Editing a nanobody against a RidA family protein, one variant at a time

Target, a RidA family protein from a Clostridiales bacterium: MKREIIQLEEANSVAPVSPAVRVGDLIFVSGQVGFDNHNKCYYGDDIETQARGAMENLKEVLEASGSDMDHLVKVSIYLTDINDFPVVNGIYKEYIHEPYPARICYGIADIFIGGLVEIEAVAVTGD
Starting binder, a nanobody (VHH): EVQLVESGGGTVQPGGSLRLSCEVSGTNIGLLVTGWDRQAPGKQRELVATIKGRDKTDYADSVKGRFAISRDKDKNTVYLEMNNLKPEDTAVYYCDVLVPLYRGYEASRSWGQGTQVTVSS

Structure prediction before any mutation:
Amino acid sequence: MKREIIQLEEANSVAPVSPAVRVGDLIFVSGQVGFDNHNKCYYGDDIETQARGAMENLKEVLEASGSDMDHLVKVSIYLTDINDFPVVNGIYKEYIHEPYPARICYGIADIFIGGLVEIEAVAVTGD
Amino acid sequence: EVQLVESGGGTVQPGGSLRLSCEVSGTNIGLLVTGWDRQAPGKQRELVATIKGRDKTDYADSVKGRFAISRDKDKNTVYLEMNNLKPEDTAVYYCDVLVPLYRGYEASRSWGQGTQVTVSS
Repeated sequence: MKREIIQLEEANSVAPVSPAVRVGDLIFVSGQVGFDNHNKCYYGDDIETQARGAMENLKEVLEASGSDMDHLVKVSIYLTDINDFPVVNGIYKEYIHEPYPARICYGIADIFIGGLVEIEAVAVTGD
Repeated sequence: EVQLVESGGGTVQPGGSLRLSCEVSGTNIGLLVTGWDRQAPGKQRELVATIKGRDKTDYADSVKGRFAISRDKDKNTVYLEMNNLKPEDTAVYYCDVLVPLYRGYEASRSWGQGTQVTVSS
């Protein structure tokens, strides 16, 4: 199967990463953080705002990839403080409904750009 | 467009203290990785201290226990408290910030013009 590279916007970036890669019906989505790509700043400094922003960014990438939040296969959640999980889980439930994807949540040391949460996913294309 | 302006440098005797300030404009420092580097004459620039996220700090071994980094998000300002200064701390001190790019997959580092710290008897 051939790889299809998903692009969301005109990029002047030299970063060695794609927002998503599609292989057949599978879509692999790069990590999403609570960063506002339009205003070039974090949505906010707290975990609720960061998690909501990360979920919105995930939704945007999925929709640009021919998928959506209803076609998730696996979601991986990375937290710089695992004690944030109850807040993140509450936000998660606002975006992801039955039937639920597979999920894992880890406490990690750091996120590259100083964020509190990062979310990556695998999805299938929609109909 | 991101600008950093350092201040608070000067000349002190060994054992003295200084507080450096760095005002940032053009971005909110919020959770961003911010920090201080220094460059002594004839040497490469070296990392001194960083702060990010929920005040997670890291220090070079040579300054641990003597220097403290902090920030005031309301003033968009980063500080470096320098105590028990030694002649080897003499350098130009630069404030820096990592500004996220391209959905956070990349970042650009910006820094200011620096402020001179001189420790001499």

RidA proteins are best known for clearing reactive enamine and imine intermediates. Residues are numbered sequentially along each chain, so the nanobody numbers follow no antibody scheme. Structures and effects alike are computed, not measured: each effect rests on how a structure prediction model scores the interface.

The target site mixes two kinds of surface. One is acidic, with Asp45, Glu60, Asp81, Asp84 and Asp110. The other is largely nonpolar, with Val14, Ala15, Val17, Pro19, Phe35, Phe112 and Ile113. In the starting binder, Arg54 and Lys56 (CDR2) and Arg103 (CDR3) pair with acids, while Tyr105 (CDR3) lies against Val17 and Pro19. Each variant below is compared with the parent sequence, meaning the best binder so far.

All told, the p.Leu31Ile/Val33Ile/Arg103Lys variant is predicted to bind the target more weakly, so the parent sequence stays. In CDR3, Arg103 forms a salt bridge with the target's Glu60 and touches Val61; Lys103 loses both, though its backbone hydrogen bond to Asn37 remains. In CDR1, Ile31 drops Gln50 and Leu116, while Ile33 still meets Ile113. The lost charge pair probably matters, but the three substitutions aren't separated.

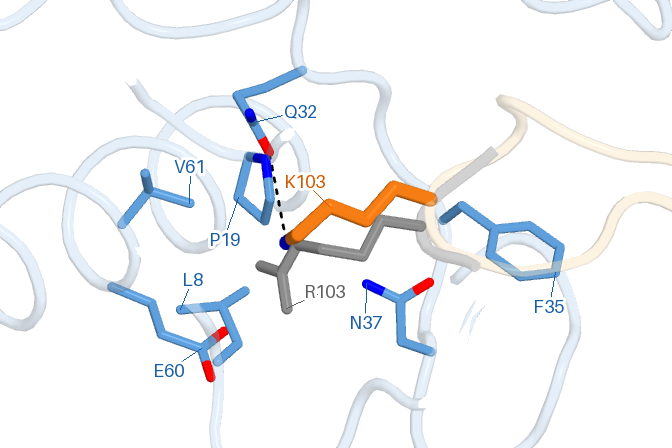
Close-up of p.Arg103Lys, old side chain gray and new one orange, with target residues including Asn37, Glu60 and Val61 in blue. In every panel, a dashed line is a polar contact in that particular model; the text counts only contacts that most of the models share.

The binder is altered by p.Gly30Asn/Arg54His/Tyr105Asn. Its predicted grip on the target is thereby greatly loosened, and the parent sequence is kept. Arg54 had bridged the target's Asp81 and Asp84, and Tyr105 had covered Val17, Pro19 and Ser30 while hydrogen bonding to Gln32. Gly30 only grazed Asp45. The model no longer places the variant reliably, so its new contacts can't be read. Swapping an aromatic ring for a small polar side chain on a nonpolar patch is a plausible contributor.

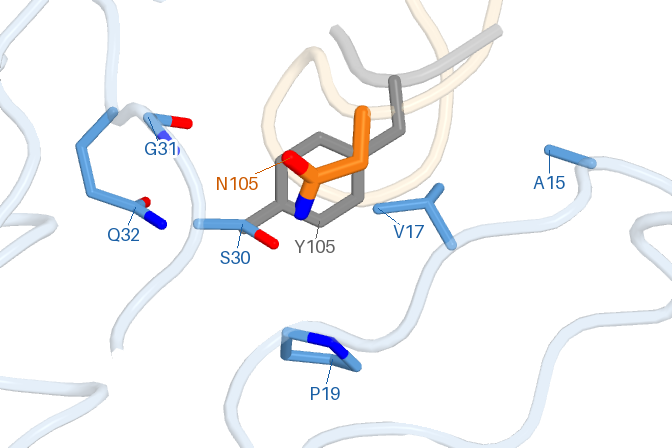
Close-up of p.Tyr105Asn, with target residues including Val17, Pro19, Ser30 and Gln32.

Affinity for the target after p.Gly53Asp/Gly104Arg: predicted to be sharply reduced. The parent sequence is unchanged. Both glycines make only slight contact. Asp53, in CDR2, brings a negative charge near the target's Asp110, which likely repels it. Arg104, in CDR3, gains Val33, Phe112, Ile113 and a salt bridge with Glu118, yet Leu31 and Arg54 both lose Leu116. New contacts don't guarantee a better predicted interface.

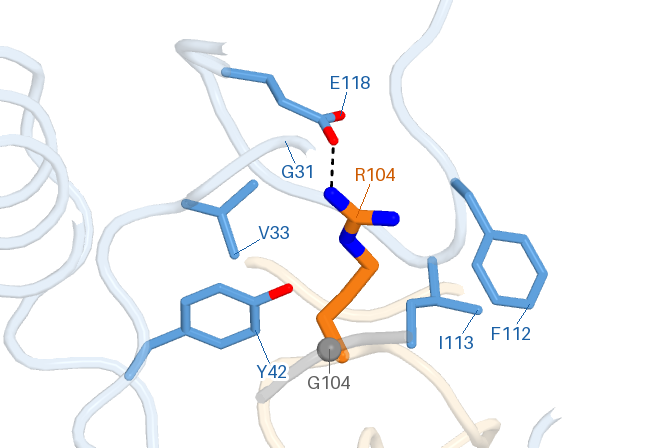
Close-up of p.Gly104Arg, with target residues including Val33, Phe112, Ile113 and Glu118.

Binder with p.Leu32Phe/Val33Thr/Tyr105Phe: computed to be a hit comparable to the parent sequence, which is therefore retained. Phe32 keeps Tyr42 of the target and adds Cys41, whereas Thr33 has only slight contact with Ile113. Phe105 gives up the hydrogen bond to Gln32 but still covers Val17, Pro19 and Ser30. That suggests the ring's nonpolar surface counts for more here than its hydroxyl, although the other substitutions could be masking a cost.

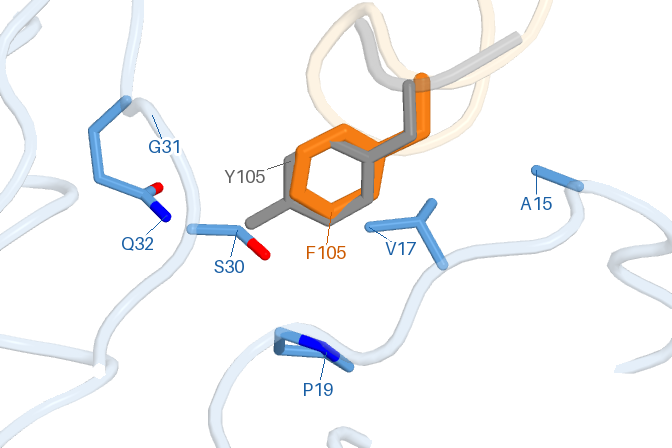
Close-up of p.Tyr105Phe, with target residues including Val17, Pro19, Ser30 and Gln32.

If this binder is edited by p.Leu31Ser/Tyr105Leu/Glu106Tyr, it is predicted to bind the target more strongly, and all three substitutions are carried forward. Leu31 had rested on Tyr42, Asp45, Gln50 and Leu116. Ser31 keeps Tyr42 and hydrogen bonds to Gln50, while its backbone bonds to Asp45. Leu105 holds the same nonpolar patch as Tyr105 without the bond to Gln32. Tyr106 covers Ala15 and Pro16, where Glu106 reached only Ala15. A small polar residue probably suits the polar surroundings of position 31, but the gain belongs to the set.

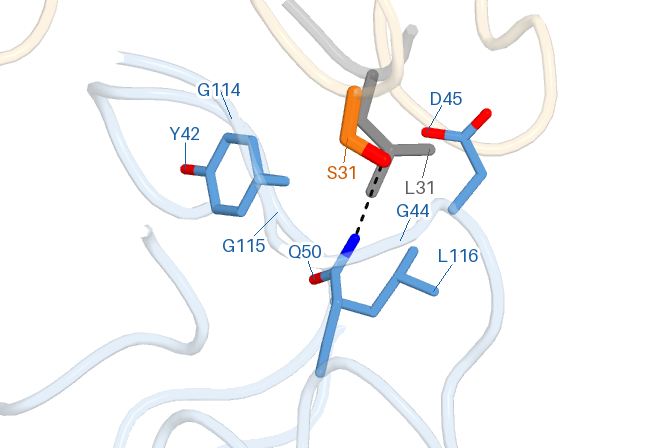
Close-up of p.Leu31Ser, with target residues including Tyr42, Asp45, Gln50 and Leu116.

Next comes p.Arg54Gln/Pro100Ile. Predicted outcome: a large loss of affinity, leaving the parent sequence as it was. Gln54 still touches the target's Leu116 but can't form the salt bridges Arg54 makes with Asp81 and Asp84. In CDR3, Ile100 keeps Phe35 and adds Ile113. Elsewhere, Lys56 loses its salt bridge with Asp110. Losing positive charge beside several acids is the likeliest reason, though Ile100 may contribute.

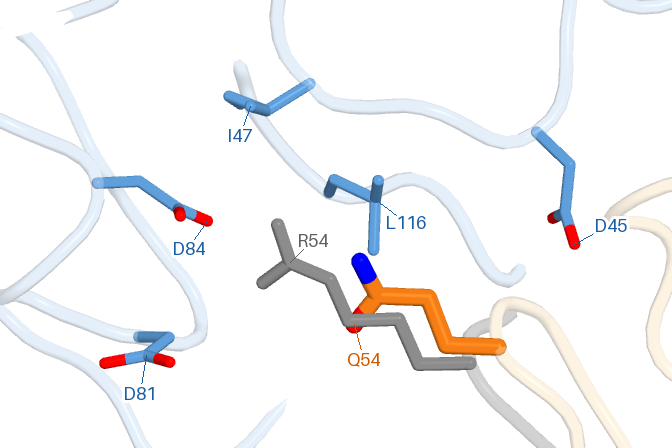
Close-up of p.Arg54Gln, with target residues including Asp81, Asp84 and Leu116.

All told, the p.Asn28Tyr/Arg54Lys variant is predicted to bind the target no differently, so neither substitution is adopted. Lys54 preserves the salt bridges with Asp81 and Asp84 and the contact with Leu116. Tyr28, in CDR1, hydrogen bonds to Asp45, where Asn28 had only grazed Cys41, but Ser31 loses its backbone bond to that same Asp45. Retained charge at position 54 fits the level result.

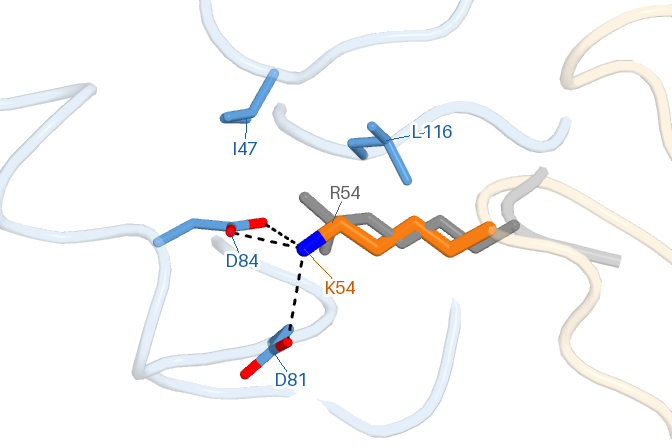
Close-up of p.Arg54Lys, with target residues including Asp81, Asp84 and Leu116.

The binder is altered by p.Gly30Glu/Ser31Asp. Its grip on the target is thereby loosened, according to the prediction, and the parent sequence stands. Both substitutions put negative charge in CDR1 near the target's Asp45. Glu30 sits against that residue, and Asp31 still touches Tyr42 and Asp45 but loses the hydrogen bonds to Asp45 and Gln50. Repulsion between like charges is the probable cause; the two positions' shares can't be divided.

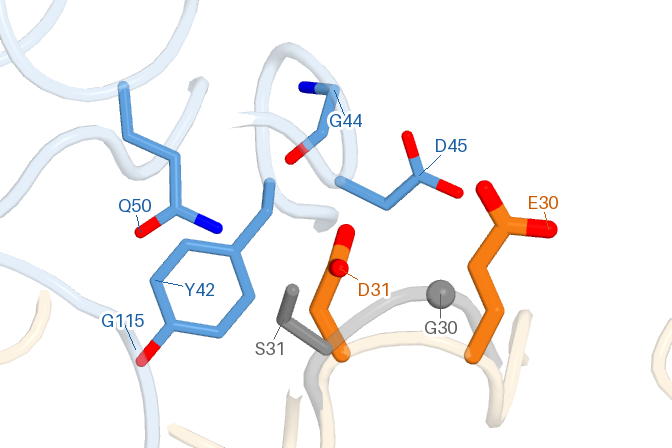
Close-up of p.Gly30Glu/Ser31Asp, with target residues including Tyr42, Asp45 and Gln50.

Affinity for the target after p.Ser31Leu/Lys52Gly/Tyr106Asp: predicted to be reduced, with no change to the parent sequence. Leu31 regains Leu116 but loses Tyr42 and the hydrogen bonds to Asp45 and Gln50. Gly52, in CDR2, has no side chain to replace Lys52's salt bridge with Asp110. Asp106 bonds to Ser13 and keeps Ala15, but drops Pro16. Lost positive charge near Asp110 may explain part of this.

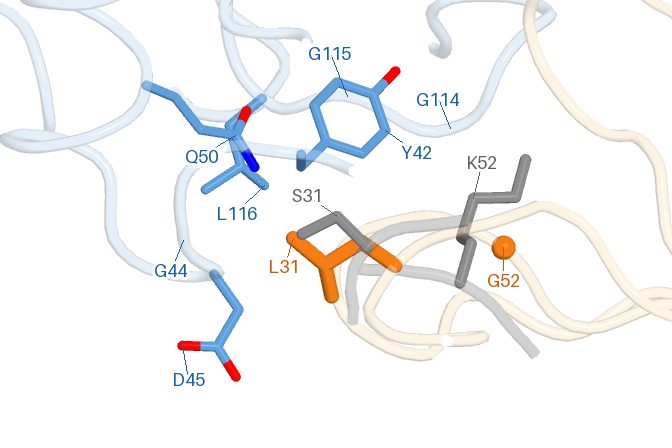
Close-up of p.Ser31Leu/Lys52Gly, with target residues including Asp45, Gln50 and Leu116.

Binder with p.Asn28Arg/Ile29Val/Lys52Arg: a stronger predicted hit than the parent sequence, and all three substitutions are carried forward. Arg28 hydrogen bonds to the backbone of the target's Tyr42, replacing Asn28's slight contact with Cys41. Arg52 keeps the salt bridge with Asp110 and adds a hydrogen bond to the backbone of Ile111. Position 29 has no steady contact before or after. The two arginines' added polar contacts plausibly help, in unknown proportion.

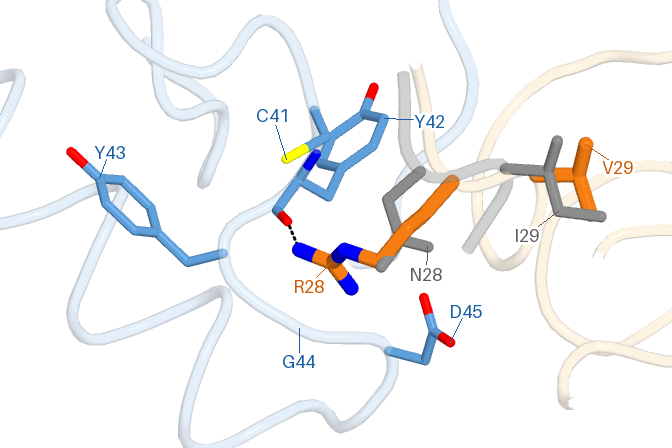
Close-up of p.Asn28Arg/Ile29Val, with target residues including Cys41, Tyr42 and Asp45.

If this binder is edited by p.Arg28Glu/Ser31Leu, it is predicted to bind the target less strongly; the parent sequence remains. Glu28 makes no steady contact, so the bond to Tyr42's backbone disappears. Leu31 still touches Tyr42 and Asp45 but forfeits Ser31's hydrogen bonds to Asp45, Gln50 and Gly115. Replacing polar partners with a nonpolar side chain probably costs something, as may the reversed charge at position 28.

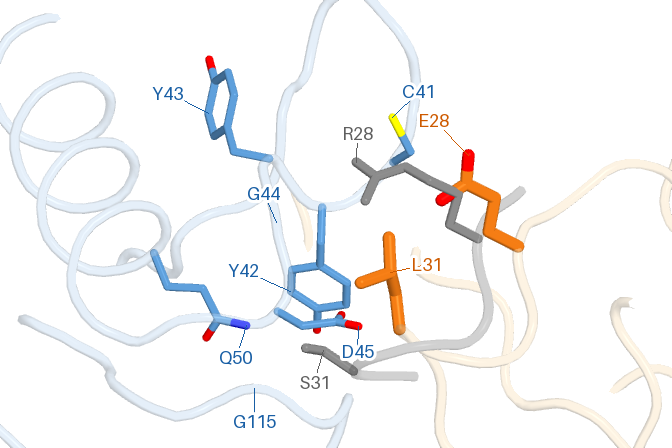
Close-up of p.Ser31Leu/Arg28Glu, with target residues including Tyr42, Asp45, Gln50 and Gly115.

Next comes p.Arg52Lys/Pro100Val/Tyr102Phe. Predicted outcome: no real change in affinity, so the parent sequence is kept. Lys52 retains the salt bridge with Asp110 but not the bond to Ile111's backbone. Val100 keeps Phe35 and adds Ile113. In CDR3, Phe102 loses Tyr102's hydrogen bond to Gln7 yet still covers Ala15, Val17 and Pro19. The preserved charge and aromatic ring are consistent with the level result.

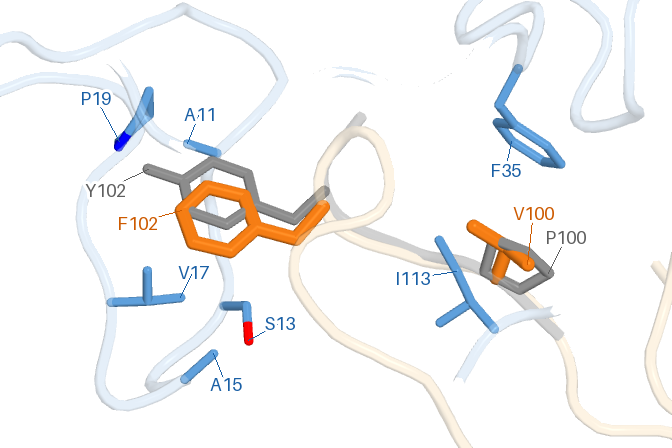
Close-up of p.Tyr102Phe/Pro100Val, with target residues including Ala15, Val17, Pro19, Phe35 and Ile113.

All told, the p.Ser31Asp/Arg54Tyr/Tyr106Arg variant is predicted to bind the target much more weakly, and the parent sequence holds. It removes Ser31's hydrogen bonds, Arg54's salt bridge with Asp84, and Tyr106's cover over Val14, Ala15 and Pro16. The model reaches no dependable placement, so the replacements' contacts stay unknown. Asp31 near Asp45 and the charge lost at position 54 are both plausible liabilities.

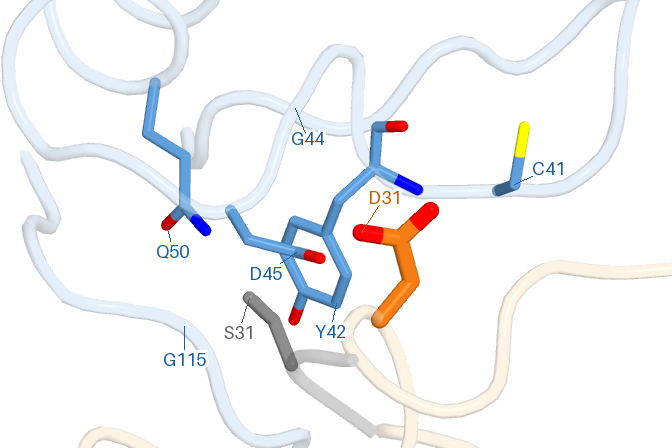
Close-up of p.Ser31Asp, the variant laid onto the earlier design's pose, with target residues including Tyr42, Asp45 and Gln50.

The binder is altered by p.Ser31Met/Arg54Trp/Tyr106Val. Its predicted grip on the target is thereby greatly loosened, and the parent sequence stays in place. Met31 gains Leu116 but loses the hydrogen bonds. Trp54 keeps only Leu116, without Asp81 or the salt bridge with Asp84. Val106 reaches Ala15 alone. Arg52 also loses its salt bridge with Asp110. Uncharged bulk apparently doesn't replace positive charge at position 54, although three substitutions changed together.

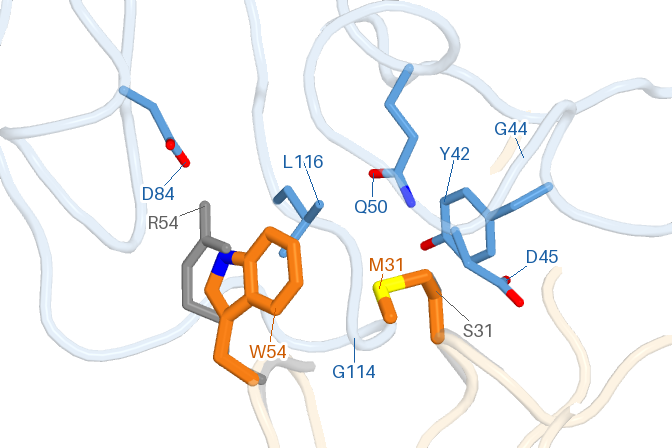
Close-up of p.Ser31Met/Arg54Trp, with target residues including Asp45, Gln50, Asp84 and Leu116.

Affinity for the target after p.Arg52Tyr/Arg54Lys: reduced, by prediction, and the parent sequence is unaltered. Tyr52 still touches Asp110 but has neither the salt bridge nor the bond to Ile111's backbone. Lys54 bridges both Asp81 and Asp84. Ser31 loses its backbone bond to Asp45. The charge lost at position 52 is the likelier problem, since Lys54 keeps its acidic partners.

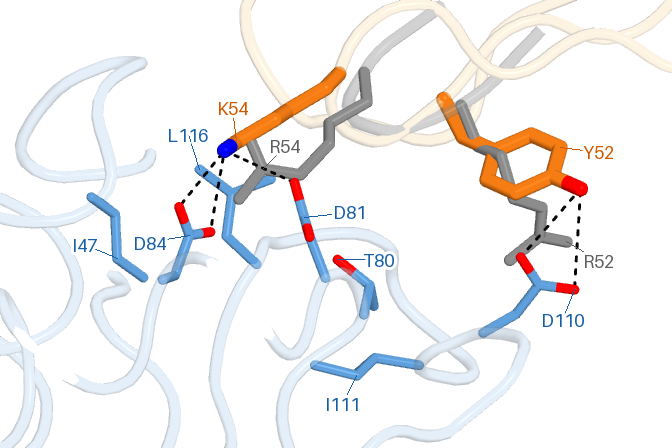
Close-up of p.Arg54Lys/Arg52Tyr, with target residues including Asp81, Asp84, Asp110 and Ile111.

Binder with p.Gly53Pro/Leu101Thr: a stronger predicted hit than the parent sequence, and both substitutions are carried forward. Pro53 rests on the target's Gly114 and Gly115, where Gly53 had only brushed Leu116. Thr101 just grazes Asn12. Pro100 gains Tyr42 and Ile113, but Arg52 loses its salt bridge with Asp110 and its bond to Ile111. Added nonpolar contact may help, yet the contacts don't fully explain the gain.

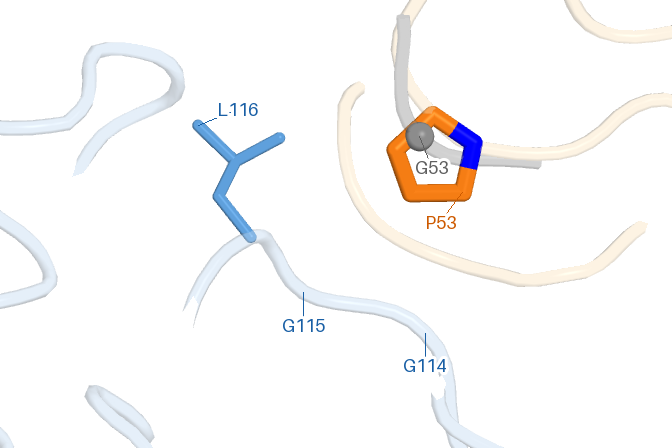
Close-up of p.Gly53Pro, with target residues Gly114, Gly115 and Leu116.

If this binder is edited by p.Thr27Val/Arg103Phe/Tyr106His, it is predicted to bind the target far less strongly, so the parent sequence stays. Val27 can't make Thr27's hydrogen bond to the backbone of Lys40. Phe103 keeps Leu8 and Asn37 but loses the salt bridge with Glu60. His106 holds Ala15 and Pro16, not Val14. The missing charge pair is a likely contributor, with the shares unresolved.

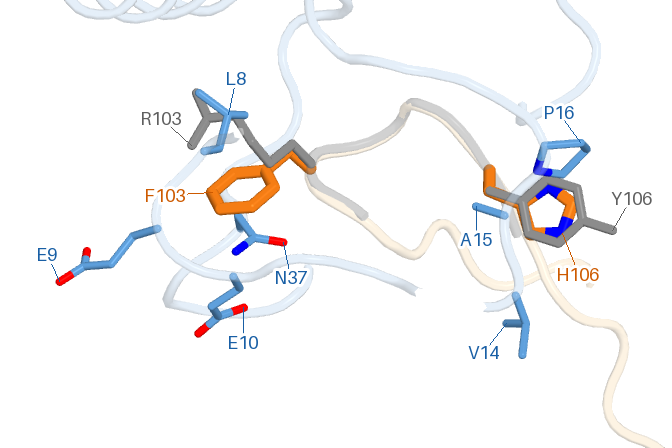
Close-up of p.Arg103Phe/Tyr106His, with target residues including Leu8, Asn37, Val14, Ala15 and Pro16.

The overall best is therefore the variant that added Pro53 and Thr101, predicted to bind far more strongly than the starting binder: EVQLVESGGGTVQPGGSLRLSCEVSGTRVGSLVTGWDRQAPGKQRELVATIRPRDKTDYADSVKGRFAISRDKDKNTVYLEMNNLKPEDTAVYYCDVLVPTYRGLYASRSWGQGTQVTVSS

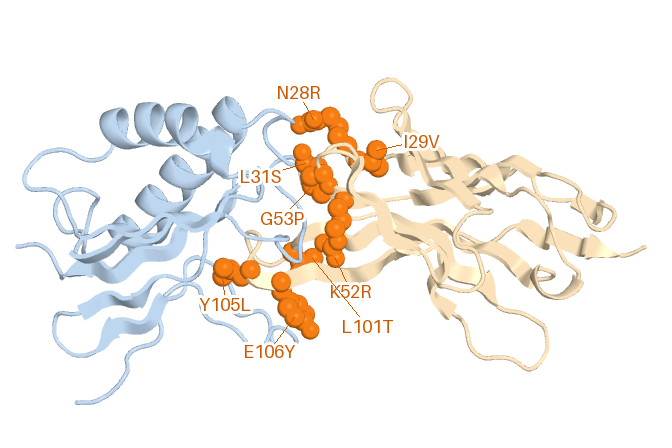
The whole final complex, target pale blue and binder pale orange, with side chains that differ from the start shown as orange spheres.

What does this target want from a binder? The predictions favor positive charge facing its acids. Position 54 wants Arg or Lys for Asp81 and Asp84; every variant with another residue there fares far worse, always in company. Position 103 favors Arg, which pairs with Glu60. Position 52 seems to prefer Arg or Lys near Asp110, although the final model lacks that salt bridge. Lys56 also pairs with Asp110, but was never substituted.

Position 31 favors small, polar, uncharged Ser over Leu, Ile, Met or Asp. Position 28 does well with Arg, and negative charge around positions 28 to 31 looks unwise near Asp45.

Against the nonpolar patch, position 105 accepts Tyr, Phe or Leu, while Asn appears in a much weaker variant. Tyr suits position 106 better than the Asp, Arg, Val or His variants suggest, and position 102 tolerates Tyr or Phe. Pro at position 53 looks favorable, Asp there doesn't. Nearly all these lessons come from combined substitutions, so single-substitution variants would be the natural next check.